# Substitutions in a minibinder against an HNH/ENDO VII superfamily nuclease

An arginine on a target helix stood out at this site, engaging the starting binder through a salt bridge, hydrogen bonds and nonpolar contact. The target was an alphaproteobacterial protein, or possibly one domain of it, from a nuclease family of the HNH/ENDO VII superfamily with a conserved AHH motif.

Target sequence: MTVSGKGQGTLARRTPIPFRSVNQRRSPEHDPALQRHHLLPRQLLSKKCFGMMFSKIGRMTVGFDDFRVNGLLLPANENATIRTGMPLHRGPHRAYNELVIERVGRIEESWSKASRSDAGKALEDALLRLQLLQGALRRRLLDERRRMILNRKDPLGTGFDFSELDAMAEALWQAT

Starting minibinder, 72 residues: SKEKIEKLKREFAQAFPPDSARRQVEYLLRNDPDEAAEKLIIILKILGVNGVTKEEAKEALEALSEKYGIDQ

All structures and binding outcomes here were computed predictions, and none was measured.

The arginine was R139, and the binder's first helix lay against it. The binder's following loop reached target V69, L132 and G135, its second helix ran past target E124, L127, L128 and Q131, and its third helix extended to the region around target M168 and L172. Each round made one substitution in the working design, meaning the best design so far, and was judged against it.

## Round 1: Q14I

Binder Q14, in the first helix, hydrogen-bonded to target R139 and rested against R139 and L142. Following Q14I, predicted binding to the target was enhanced, and the substitution entered the working design.

I14 kept only the packing against R139, and the backbone hydrogen bond from binder L47 to that arginine also disappeared. Isoleucine may have suited the arginine's hydrocarbon stem, but the contacts alone did not explain the gain.

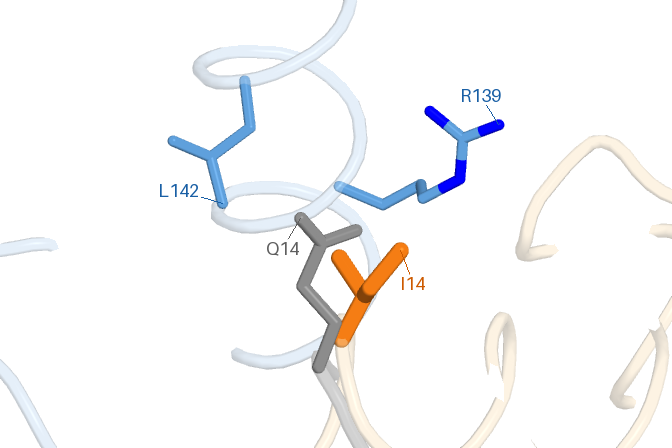
Q14I beside target R139 and L142, with the old side chain gray, the new one orange and target residues blue. In every panel, a dashed line is a polar contact in that particular model; some don't hold up in repeat predictions, and the text doesn't count them.

## Round 2: A15K

Binder A15, in the first helix, sat against target G135 and made a backbone hydrogen bond to target R138. As far as predicted binding went, A15K was severely detrimental.

The variant could not be placed reliably on the target. Glycine lets a neighboring helix approach closely, so there was probably too little room for lysine.

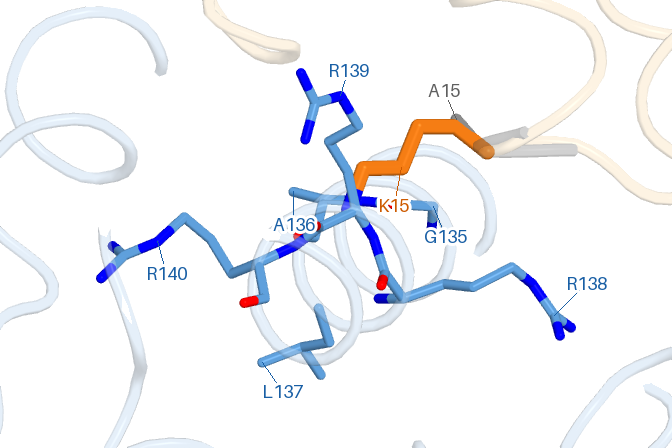
A15K laid onto the earlier pose, near target G135, R138 and R139.

## Round 3: A15L

Leucine, branched and uncharged, next replaced the same alanine facing target G135 and R138. A15L drew a flag for a possible large loss of predicted affinity.

Again no dependable binding arrangement emerged. Since charged and nonpolar replacements fared alike, bulk was the likelier problem, and A15 stayed.

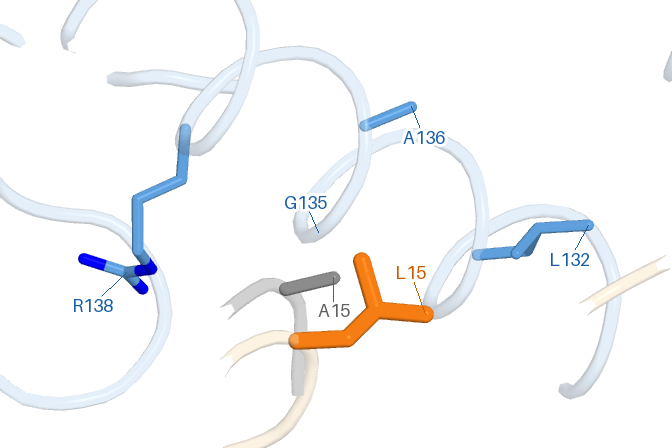
A15L with target L132, G135, A136 and R138.

## Round 4: K39R

Binder K39, in the third helix, only grazed target A175. The binder was changed by K39R, and what followed for modelled binding was severe impairment.

The prediction gave no trustworthy complex. Arginine preserves the positive charge, so charge alone seemed insufficient here. The lysine's faint contact did not account for so large an effect.

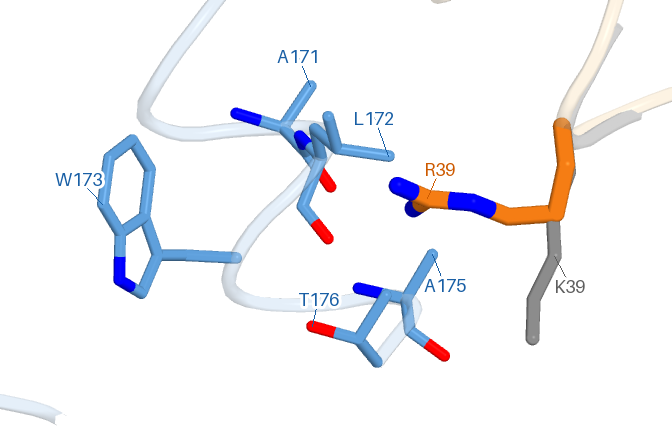
K39R laid onto the earlier pose, near target L172, W173 and A175.

## Round 5: K39F

An aromatic ring took the place of the same lysine at the edge of target A175. The effect entered for K39F was strongly unfavorable for predicted binding.

The binder's position was left uncertain. Phenylalanine and arginine both have broad, flat ends, which may have fitted less well than a slender lysine.

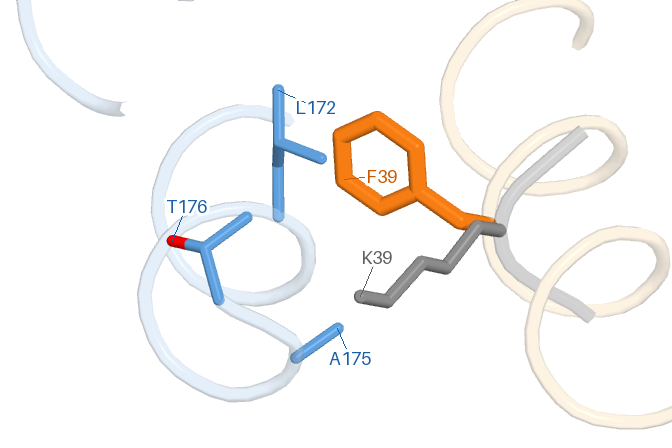
K39F laid onto the earlier pose, near target L172, A175 and T176.

## Round 6: R30L

Binder R30, in the second helix, formed a salt bridge with target E124. Following R30L, computed binding was greatly reduced.

L30 found no lasting partner, the binder shifted, and binder A15 lost its backbone hydrogen bond to target R138. The charge pair, which leucine cannot make, probably helped keep the wider interface aligned.

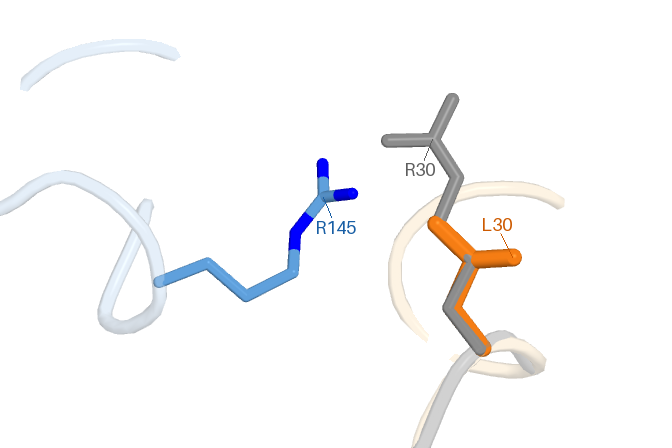
R30L with target R145, the old binder laid onto the new pose.

## Round 7: Q24K

Binder Q24, in the second helix, lightly brushed target L128, Q131 and L132. For binding the target, Q24K was predicted to be highly detrimental.

The binder adopted a different pose, in which K24 formed a salt bridge with target E144. A charge was probably unwelcome beside the leucines, and the new ion pair did not appear to make up for leaving the original arrangement.

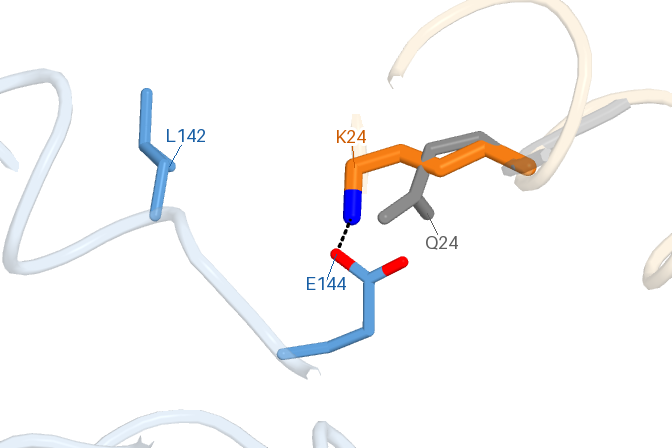
Q24K with target L142 and E144, the old binder laid onto the new pose.

## Round 8: K45V

Binder K45, in the third helix, leaned against target M168. The flag on K45V was a possible steep drop in modelled affinity.

No convincing placement was found. Lysine's long hydrocarbon segment can serve as a packing surface, and valine may have been too short to reach the methionine. Valine is also less comfortable in a helix.

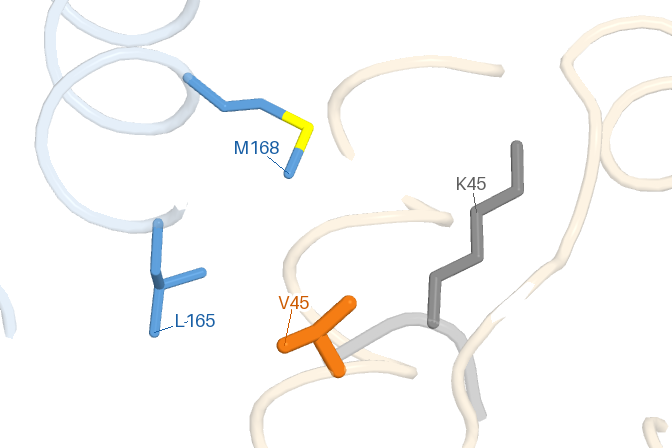
K45V with target L165 and M168.

## Round 9: P17V

Binder P17, in the loop after the first helix, touched target V69. The binder was changed by P17V, and a major impairment of predicted binding followed.

The variant had no well-defined position on the target. Valine is nonpolar and similar in size, so the missing property may have been proline's restraint on the backbone.

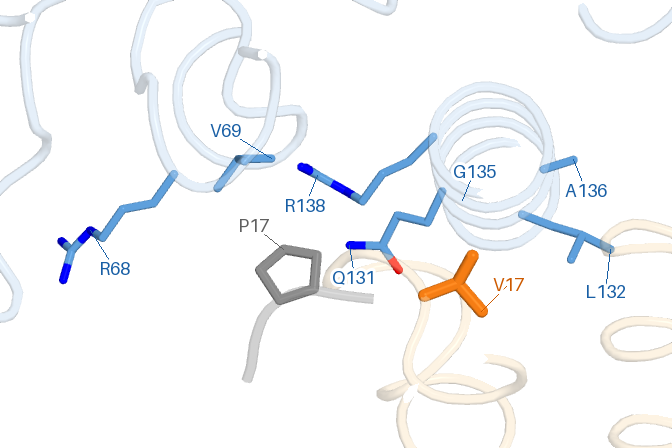
P17V laid onto the earlier pose, near target R68, V69 and G135.

## Round 10: L47Y

Binder L47, in the third helix, made glancing contact with target L132, G135, A136 and R139. The entry for L47Y read strongly unfavorable for computed binding.

The complex could not be modelled with confidence. Tyrosine's larger ring and hydroxyl probably fitted poorly against the small, nonpolar surface of G135 and A136.

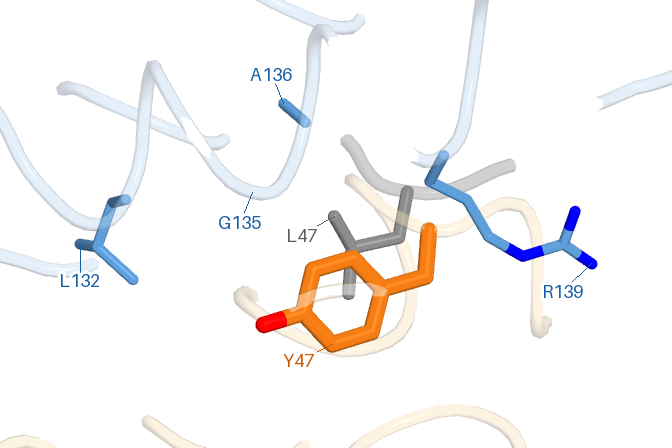
L47Y with target L132, G135, A136 and R139.

## Round 11: F16S

Binder F16, in the loop, covered target L132 and G135. Following F16S, expected binding fell sharply.

No reliable pose remained. A small polar serine presumably left this nonpolar patch uncovered, and losing the ring may also have loosened the binder's own fold.

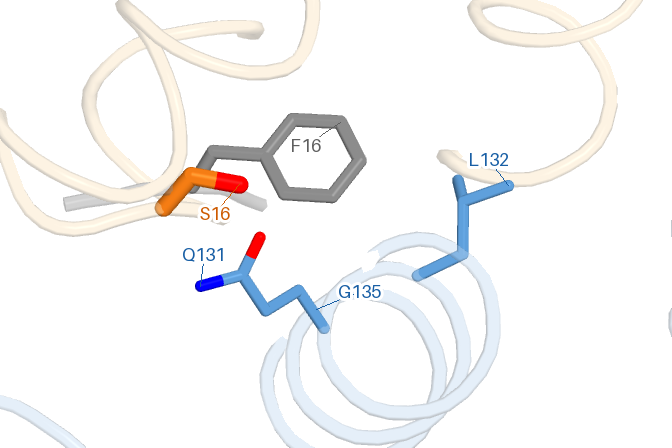
F16S with target Q131, L132 and G135.

## Round 12: K39L

Leucine replaced binder K39, which still only skimmed target A175. As far as modelled binding went, K39L was very detrimental.

L39 made no persistent contact with the target, and the binder shifted. Lysine's combination of reach, slimness and charge may have mattered, although the contacts did not establish why.

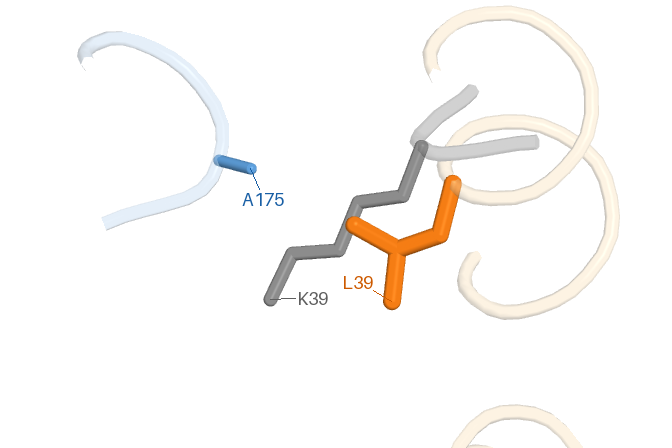
K39L with target A175.

## Round 13: P17F

Phenylalanine replaced binder P17, the loop residue next to target V69. P17F was flagged for a possible large loss of computed affinity.

F17 lay against target R139 and L172, with the binder in a different pose. Together with the valine result, this suggested that a nonpolar side chain could not stand in for the loop shape set by proline.

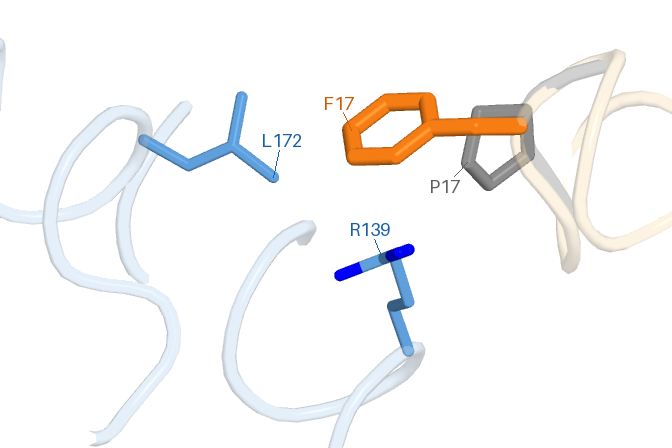
P17F with target R139 and L172, the old binder laid onto the new pose.

## Round 14: K7E

Binder K7, in the first helix, had no consistent contact with the target. K7E reversed its charge, and what followed for predicted binding was impairment.

The binder sat differently, with E7 just reaching target R68. Altered long-range electrostatics may have favored another orientation, but direct contacts offered no clear explanation.

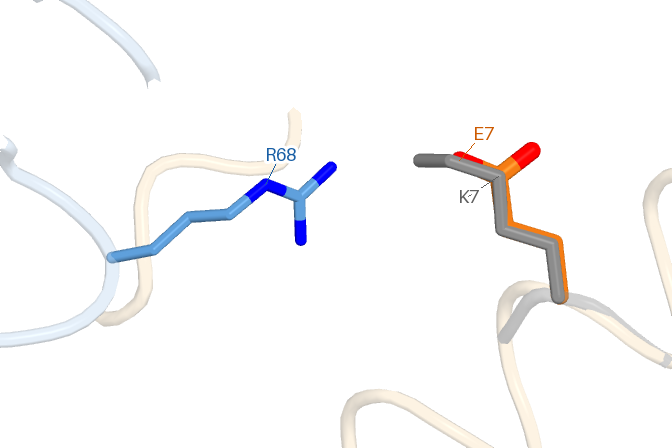
K7E with target R68, the old binder laid onto the new pose.

## Round 15: Q24F

Phenylalanine replaced binder Q24, which was in only marginal contact with target L128, Q131 and L132. The effect entered for Q24F was favorable for predicted binding, and it joined Q14I in the working design.

F24 settled against those same residues. The ring probably filled a loosely occupied space and buried leucine surface. A largely nonpolar patch would also explain why lysine had fared so poorly here.

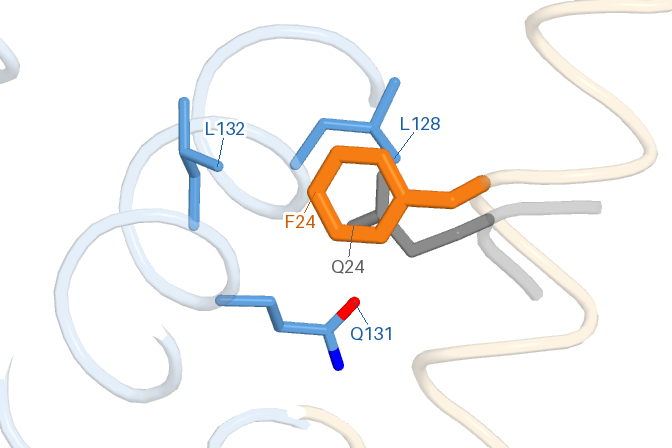
Q24F with target L128, Q131 and L132.

## Round 16: S20H

Binder S20, early in the second helix, touched target Q131 and hydrogen-bonded to it. Following S20H, predicted binding was essentially unaltered, and the working design kept serine.

H20 preserved both interactions with Q131. The position apparently had room for a larger side chain but gained little from it.

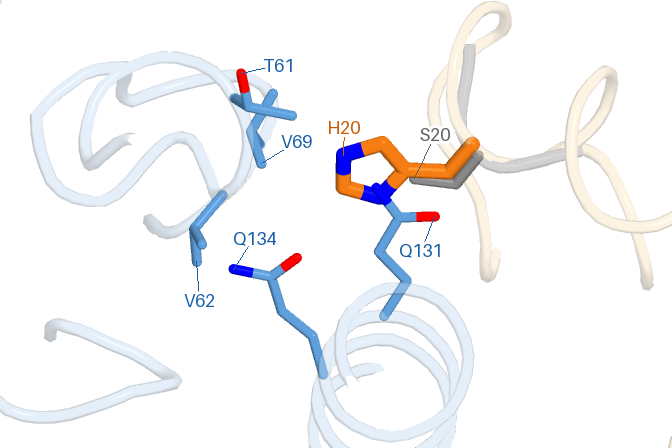
S20H with target T61, V62, V69, Q131 and Q134.

## Round 17: K39L

With F24 in the working design, binder K39 rested against target L172, and leucine was tried in this new setting. For binding the target, K39L was predicted to be severely detrimental.

L39 held no stable target contact, and binder I43 also lost its packing against L172. The lysine may have helped seat this part of the third helix, a role that none of its replacements appeared to fill.

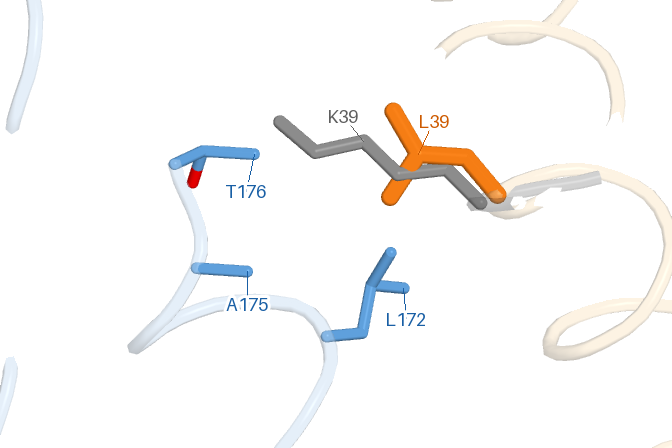
K39L with target L172, A175 and T176.

## Round 18: S20V

Valine replaced binder S20, the hydrogen-bonding neighbor of target Q131. The flag on S20V was a possible lack of effect on predicted affinity, and it was not carried forward.

V20 stayed against Q131 without the hydrogen bond. Meanwhile, binder R23 gained a hydrogen bond to Q131 and contact with target L128, which may have compensated.

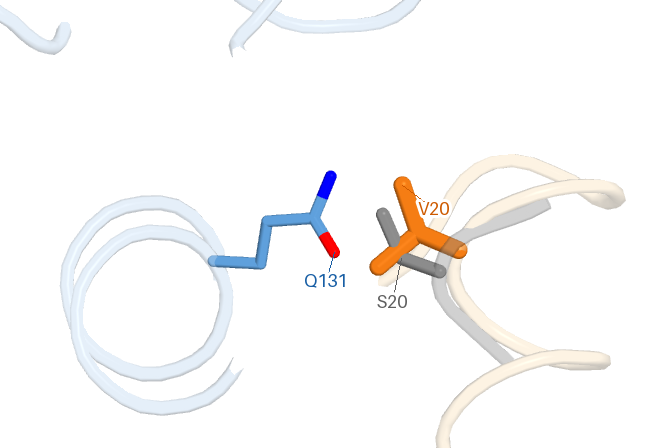
S20V with target Q131.

## The resulting design and what the target favored

The best design overall carried Q14I and Q24F. Its predicted binding was far better than that of the starting design, and its interface was modelled with confidence.

Final sequence: SKEKIEKLKREFAIAFPPDSARRFVEYLLRNDPDEAAEKLIIILKILGVNGVTKEEAKEALEALSEKYGIDQ

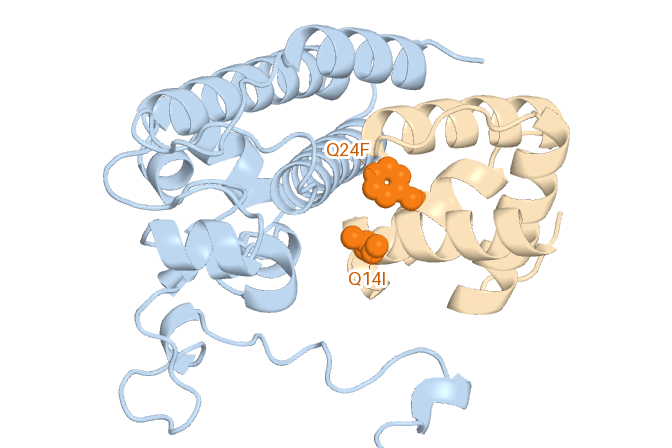
The whole final complex, with the target pale blue, the binder pale orange and the side chains from Q14I and Q24F as orange spheres.

The predictions favored nonpolar cover along the target helix from L128 to R139. That meant phenylalanine at binder position 24 against target L128, Q131 and L132, binder F16 over target L132 and G135, and isoleucine at binder position 14 against target R139. Near target G135, they preferred a small alanine at binder position 15 and leucine over tyrosine at 47.

Around this center, they favored keeping binder P17 beside target V69, binder R30 paired with target E124, and the long lysines at binder positions 39 and 45 against target L172 and M168, respectively. Binder position 20 was tolerant, accepting serine, histidine or valine about equally. The final model also paired binder E11 with target R139, set binder Y27 against target L128 and W173, and placed binder I42, I43 and I46 on the patch around target M168 and L172, though these positions were never varied.

The predictions argued against bulk at binder position 15, a small polar residue at 16, replacing the proline at 17, a positive charge at 24, removing the salt bridge at 30 and valine at 45. They also disfavored charge reversal at binder K7 and every replacement tried at K39, so having little or no modelled contact did not make a position free to change.